The target is an ATP-binding protein from the Rhizobium/Agrobacterium group.

Target sequence: MRHDLTVVFGVSGVGKTTVCAKLAKLHHEFRHITASQLISQPALSVGRSMDETQAAQAEIVERVCHLRESEPRRIILDGHCVIRLASGLYQLPSEFIVALAPTMLILIEAEPETIWKRRVKRDELAKARTVDEIGLELSMTRDTCFAYHHNLSIPLRVFKSDQSDLAEELFACLT

Starting binder sequence: MSEAERAQERVRRWARRYADLRRRGYARFSLESFHGLFLALVRREHPGDPEAAERLGREFLRAAEERER

Folding the sequences together gives this model.
């Protein structure tokens, strides 16, 4: 079987990294990678320019493609398709997704207030964004994932972060 | 591995990836778009030498076109 690539999207604070890590811990056929960990130059902790974002995304593509040539495990890549730039929210163009060539897309969602509460507990209050701003991020992320699904013919599954045994639901989806 | 060897390996990997995607029928994806992604990466690696980045971009285009034949 060729090496699969599943890309897991969700806004910051939705819990996608935790769920992907749990999946890979329970089912050793998977390797979990967080997209930001593949970028060799440290990103600013707040918004990047368009050029910096394009270069970072191209580096992710390069690193994932290189890894797929030798990695025997199935790769779970968690990341973002809507990125906060200094100029505002940026939808990642489909050419980045085509270049990654994932075999499956997963979208993890939660209520905006649930995400806000998680961000407040994780970060300083000033960095959490408002519930309305989070709602916009969720809406754009959903629209972007469905556009990838429809335009690129890549399977898409949507899950809520508060489902019981979410890691096992993801496993069942991928087997 | 030298810097030149790493750069040539990158050109080959990206050209191979492009050709594989074309073969699998990702026809909406243009060589121009993939070239832009490649340039964004190599420009960051060569900040004081734009001619090196442009040379690598041309090498990528050449390699990608040859693999489509």
């Amino acid at each position: 079987m060729r090496h699969d690539l599943t890309v897991v999207f969700g806004v910051s604070g939705v819990g996608k990294t935790t769920v992907c890590a749990k999946l890979a811990k329970l089912h050793h056929e998977f390797r979990h990678i967080t997209a930001s960990q593949l970028i060799s130059q440290p990103a600013l902790s707040v918004g990047r320019s368009m050029d910096e974002t394009q270069a970072a995304q191209a580096e992710i593509v390069e690193r994932v493609c290189h890894l797929r040539e030798s990695e025997p495990r199935r790769i779970i890549l968690d990341g973002h398709c809507v990125i906060r730039l200094a100029s505002g929210l940026y939808q990642l163009p489909s050419e980045f997704i085509v270049a990654l060539a994932p075999t499956m897309l997963i979208l993890i969602e939660a209520e905006p207030e649930t995400i806000w509460k998680r961000r407040v507990k994780r970060d300083e209050l000033a960095k959490a964004r408002t519930v309305d701003e989070i709602g916009l991020e969720l809406s754009m992320t959903r629209d972007t994932c469905f556009a990838y699904h429809h335009n690129l013919s890549i399977p898409l599954r949507v899950f809520k972060s508060d489902q019981s045994d979410l890691a096992e639901e993801l496993f069942a989806c991928l087997t | 591995m030298s810097e030149a060897e790493r750069a040539q390996e990158r050109v080959r990997r990206w050209a191979r990836r492009y050709a594989d995607l074309r073969r699998r029928g990702y026809a909406r994806f243009s060589l121009e778009s993939f070239h832009g992604l490649f340039l964004a990466l190599v420009r960051r690696e060569h900040p004081g030498d734009p001619e090196a980045a442009e040379r690598l971009g041309r090498e990528f285009l050449r390699a990608a076109e040859e693999r489509e034949r």

Every structure and outcome here is a computed prediction, not a measurement.

## Step 1: positions 21 and 34

It would seem that changing L to M at position 21 and F to Y at position 34 leaves predicted affinity lower. These substitutions sit in the binder's first and second helices, respectively. Neither design docks convincingly, so contacts cannot explain the difference. The starting design remains the running best.

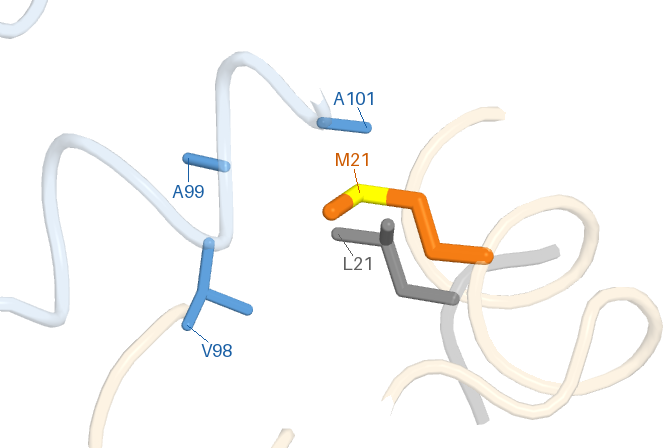
L to M at position 21 near target V98, A99 and A101, with the old side chain gray, the new one orange and target residues blue. These views use one predicted model apiece and draw its polar contacts as dashes; the description keeps to bonds found in a majority of the models.

## Step 2: position 29

The predicted outcome of F to T at position 29 is a large improvement in engagement of the target. The binder now takes a defined pose, with T29, in the loop between its helices, just grazing target V98. So light a contact hardly explains the gain; perhaps a smaller, more polar side chain lets the loop settle. T29 is carried forward.

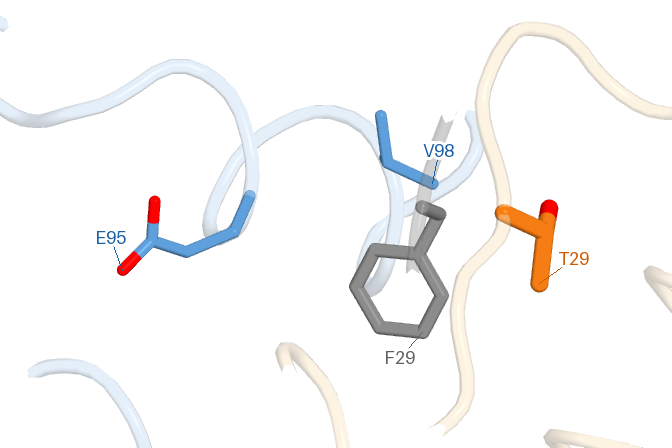
F to T at position 29, with target E95 and V98.

## Step 3: position 10

R to Q at position 10, when placed in the running best, shifts predicted binding unfavorably. Both side chains lie against target E62 from the first helix, but only arginine forms a salt bridge. Binder R13 gains contact with target C65, which apparently cannot make up for the lost charge pair. R10 stays.

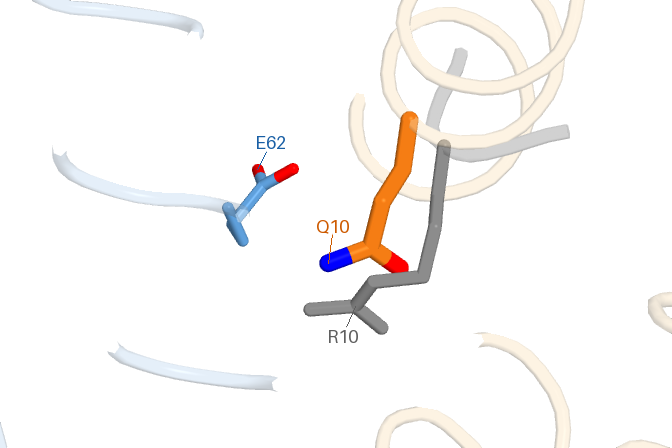
R to Q at position 10, with target E62.

## Step 4: positions 17 and 24

Changing R to W at position 17 and R to E at position 24 appears to raise predicted affinity. Both are in the first helix. R17 touches target C65 and hydrogen bonds to the backbone of target L100, but lies near the like-charged target R68. W17 removes that repulsion, spreads across target E62, C65, H66 and E69, and hydrogen bonds to E69.

Where R24 has no steady partner, E24 forms a salt bridge with target R2. Binder R28 also gains a hydrogen bond to the backbone of target N151, while binder L41 leaves target A58. Either substitution could contribute, and both enter the running best.

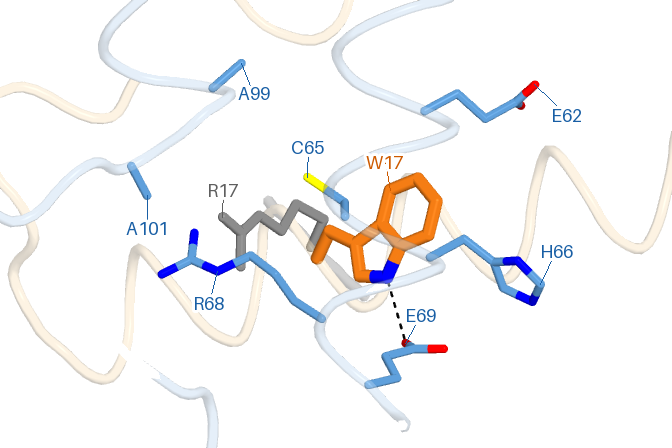
R to W at position 17, with target E62, C65, H66, R68, E69, A99 and A101.

## Step 5: positions 20 and 33

For D to R at position 20 with S to A at position 33, the modelled outcome is a large loss. D20, in the first helix, has no lasting contact; R20 reaches target M1 but brings positive charge near target R68. In the second helix, A33 rests on target E95, which S33 only brushes.

Despite some new packing elsewhere, binder L21 and Y26 leave target A101, and binder E24 loses its salt bridge. Repulsion is a plausible cause, though the substitutions are not tested separately. Neither is kept.

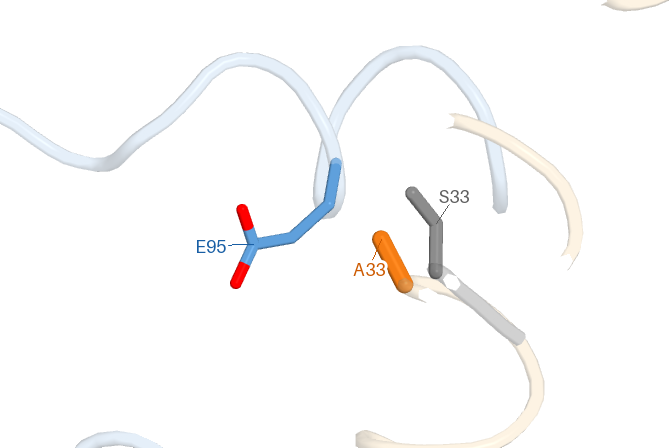
S to A at position 33, with target E95.

## Step 6: positions 17 and 29

W to N at position 17 and T to L at position 29, placed in the running best, shift predicted binding sharply downward. Of the tryptophan's broad footprint, N17 retains only target C65. L29 adds packing against target E95, V98 and A99, but binder W14 and L21 lose packing and binder Y26 loses its hydrogen bond to the backbone of target P102. The missing ring and a crowded loop may both matter. W17 and T29 stay.

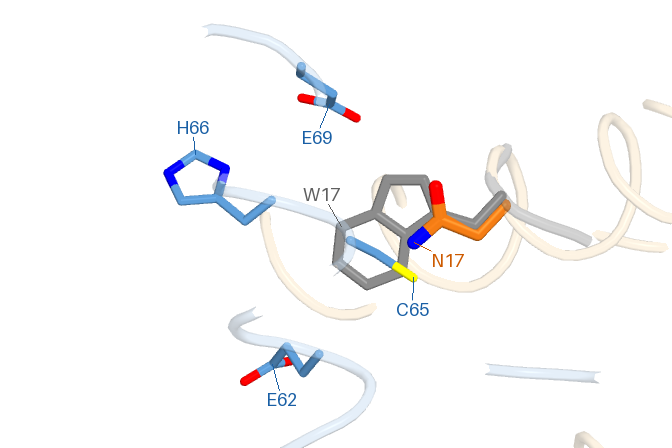
W to N at position 17, with target E62, C65, H66 and E69.

## Step 7: position 44

It would seem that R to W at position 44 leaves predicted affinity about where it was. From the second helix, R44 touches target A55 and forms a salt bridge with target E59. W44 trades that bridge for packing across target Q41, E52 and A55, while binder L37 settles against target E95 and F96. The exchange looks roughly even, and R44 stays.

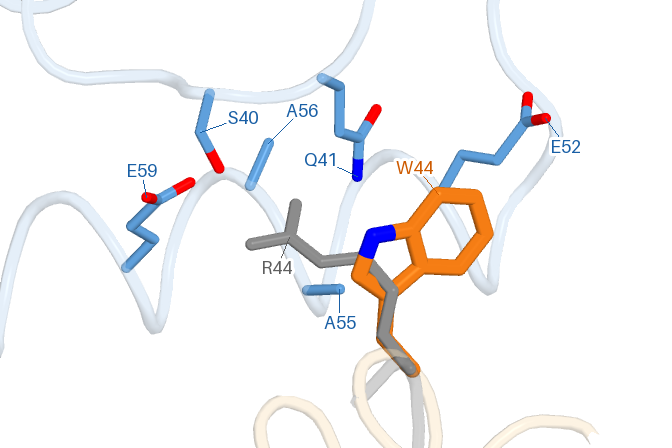
R to W at position 44, with target S40, Q41, E52, A55, A56 and E59.

## Step 8: position 44

The computed outcome of R to F at position 44 is a loss. F44 lies against target L44, E52 and A55, again without the salt bridge. This time binder R10 also loses packing on target E62, and binder R28 loses its hydrogen bond. The smaller ring may compensate less well than tryptophan does. The running best is unchanged.

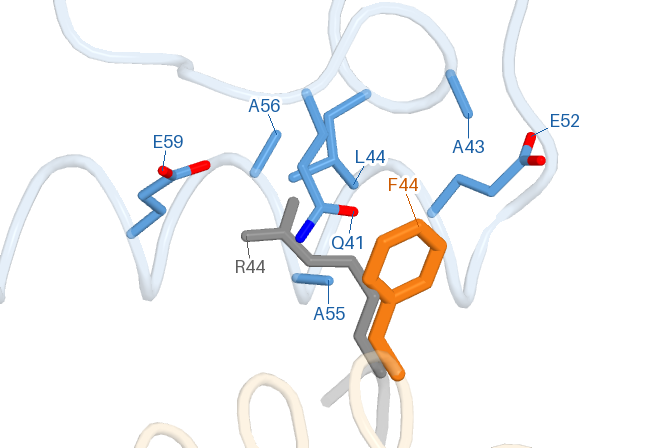
R to F at position 44, with target Q41, A43, L44, E52, A55, A56 and E59.

## Step 9: position 16

R to E at position 16, when placed in the running best, leaves modelled binding about level. R16, in the first helix, pairs with target E69, whereas E16 finds no steady partner. This salt bridge seems dispensable, perhaps because exposed charges are nearly as well satisfied by water. With nothing gained, R16 stays.

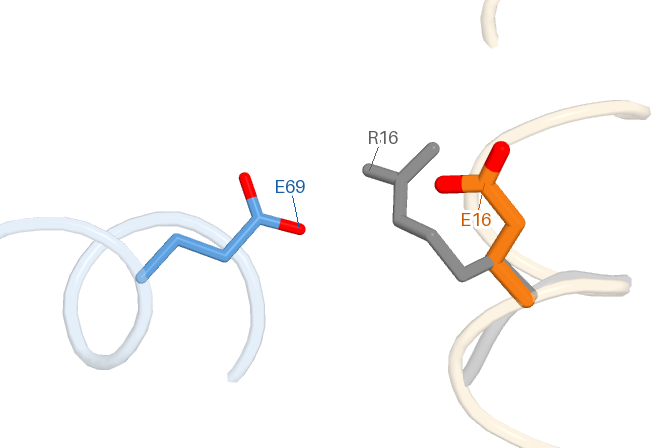
R to E at position 16, with target E69.

## Step 10: position 27

A to D at position 27 appears to lower predicted affinity. In the loop, A27 lightly touches target V98 and L152, and D27 holds neither. Binder L21 and Y26 leave target A101, and Y26 loses its hydrogen bond. A charge beside these nonpolar residues may unsettle the loop. A27 is retained.

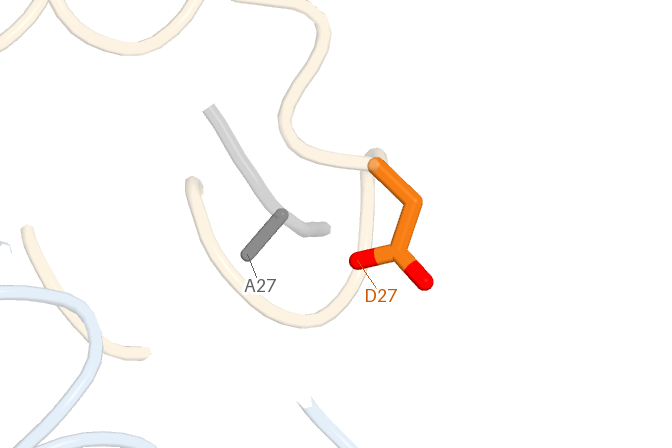
A to D at position 27, with the old binder laid onto the new pose and no target residue close enough to draw.

## Step 11: position 26

The predicted outcome of Y to R at position 26 is poorer engagement. From the loop, Y26 covers target V98, A101 and P102 and hydrogen bonds to the P102 backbone. R26 gives this up and sits near the positive target R2 and R68. Lost packing and repulsion probably both count against it, so Y26 stays.

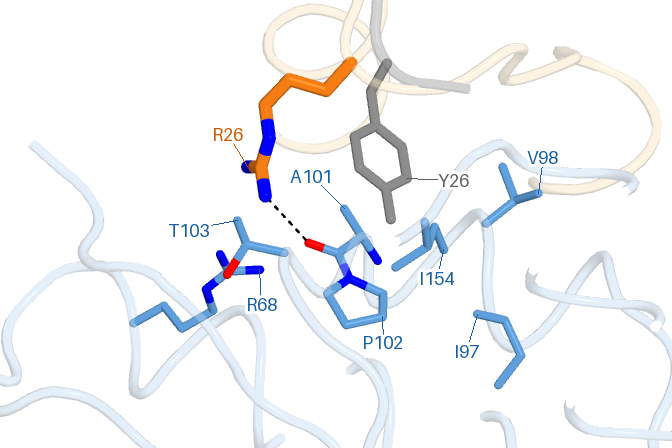
Y to R at position 26, with target R68, I97, V98, A101, P102, T103 and I154.

## Step 12: position 41

L to Q at position 41, placed in the running best, shifts predicted binding far downward. L41, in the second helix, rests against target E59 and E62. Q41 keeps that packing and adds hydrogen bonds to E62 and the E59 backbone. However, binder W17 shifts from target E62, H66 and E69 toward target R2, A99 and A101. The new hydrogen bonds seem to come at the cost of a better overall fit. L41 stays.

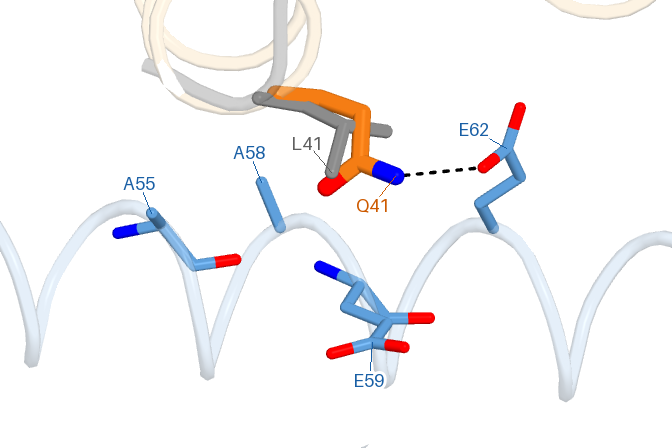
L to Q at position 41, with target A55, A58, E59 and E62.

## Step 13: positions 17 and 44

It would seem that W to I at position 17 with R to W at position 44 leaves predicted affinity much lower. I17 reaches only target C65, and binder L41 loses target E62. W44 replaces the salt bridge with packing on target E52 and A55 and a hydrogen bond to target Q41. Since W44 alone is about neutral in step 7, I17 is the likelier cause, suggesting that hydrophobicity cannot replace the broad ring. Neither is kept.

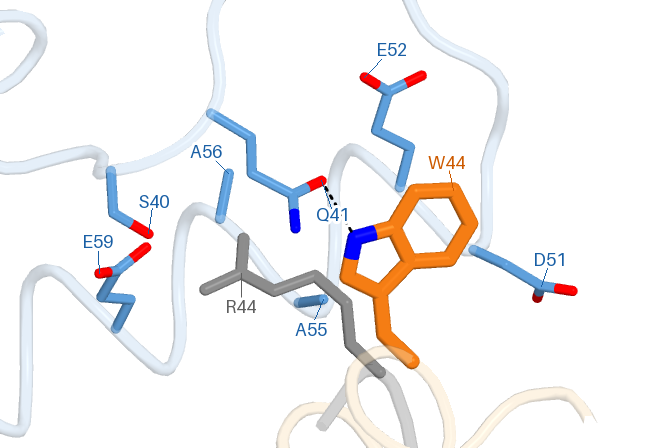
R to W at position 44, with target S40, Q41, D51, E52, A55, A56 and E59.

## Step 14: position 37

The modelled outcome of L to M at position 37 is essentially no change. L37, in the second helix, skims target A58, E95, F96 and A99, and M37 packs more firmly against E95, F96 and A99. Either nonpolar side chain seems acceptable, and L37 stays.

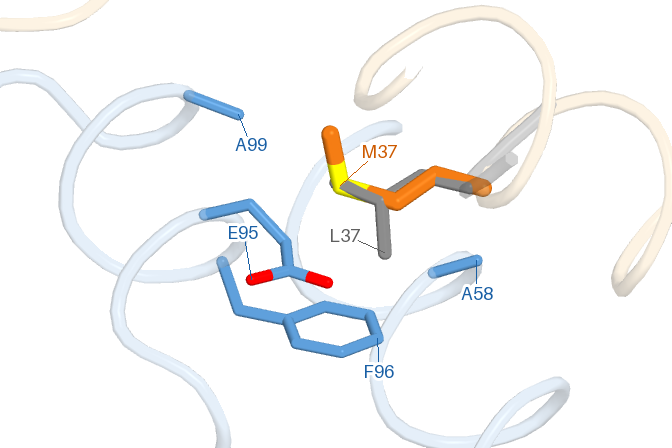
L to M at position 37, with target A58, E95, F96 and A99.

## Step 15: positions 27 and 28

A to R at position 27 and R to L at position 28, placed in the running best, shift predicted binding unfavorably. R27 loses the alanine's light contacts. L28 still touches target L152, but its side chain cannot hydrogen bond to the backbone of target N151. Binder Y26 also loses target V98 and its own hydrogen bond, echoing the loop disturbance of step 10. The blame cannot be divided, and neither is kept.

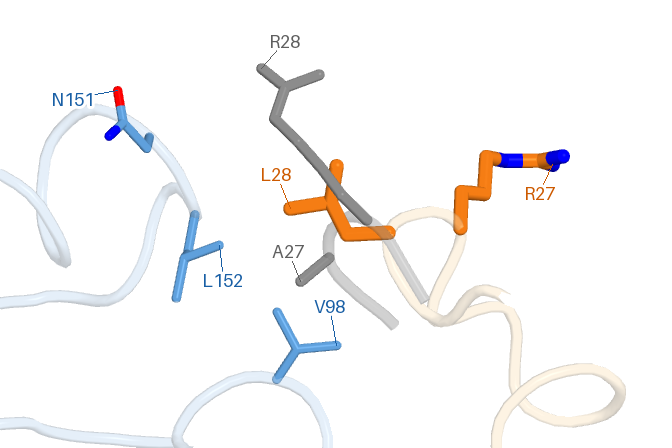
R to L at position 28 and A to R at position 27, with target V98, N151 and L152.

## Step 16: positions 24 and 29

Changing E to A at position 24 and T to L at position 29 appears to lower predicted affinity. A24 forfeits the salt bridge with target R2 and merely grazes target H3. L29 packs against target V98 and A99, and other contacts rearrange, with binder R10 and R13 losing packing on target E62 and H66, respectively. Either substitution could be responsible, and neither is kept.

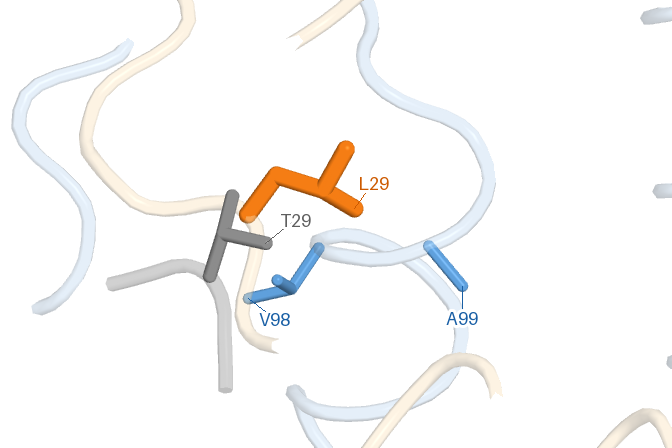
T to L at position 29, with target V98 and A99.

## What the predictions favor

The best design overall comes from step 4. It carries T29, W17 and E24, has a confidently modelled interface, and is predicted to bind far better than the start.

Final binder sequence: MSEAERAQERVRRWARWYADLRREGYARTSLESFHGLFLALVRREHPGDPEAAERLGREFLRAAEERER

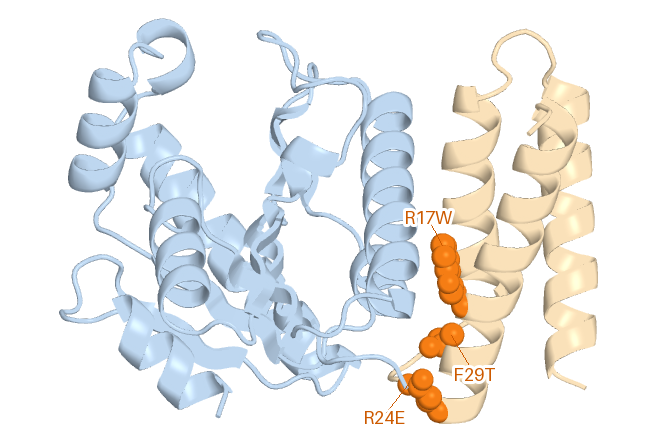
The final complex, with the target pale blue, the binder pale orange and side chains that differ from the start as orange spheres.

Against the target helix bearing E59, E62, C65, H66 and E69, the predictions favor a broad tryptophan at binder position 17, arginine at 10 to pair with target E62, and nonpolar leucine at 41. Binder W14 also packs and hydrogen bonds here, though it is never varied. Position 44 accepts arginine or tryptophan but fares worse with phenylalanine, while 16 and 37 tolerate the alternatives tried.

In the binder's loop, the predictions favor tyrosine at 26 against target V98, A101 and P102, small alanine at 27, and threonine at 29. Arginine at 28, reaching the backbone of target N151, and glutamate at 24, facing target R2, also appear useful, though neither is tested alone.

The predictions disfavor positive charge near target R2 and R68, smaller side chains at binder position 17, charge at 27, bulky nonpolar residues at 29, and new hydrogen bonds that displace existing packing.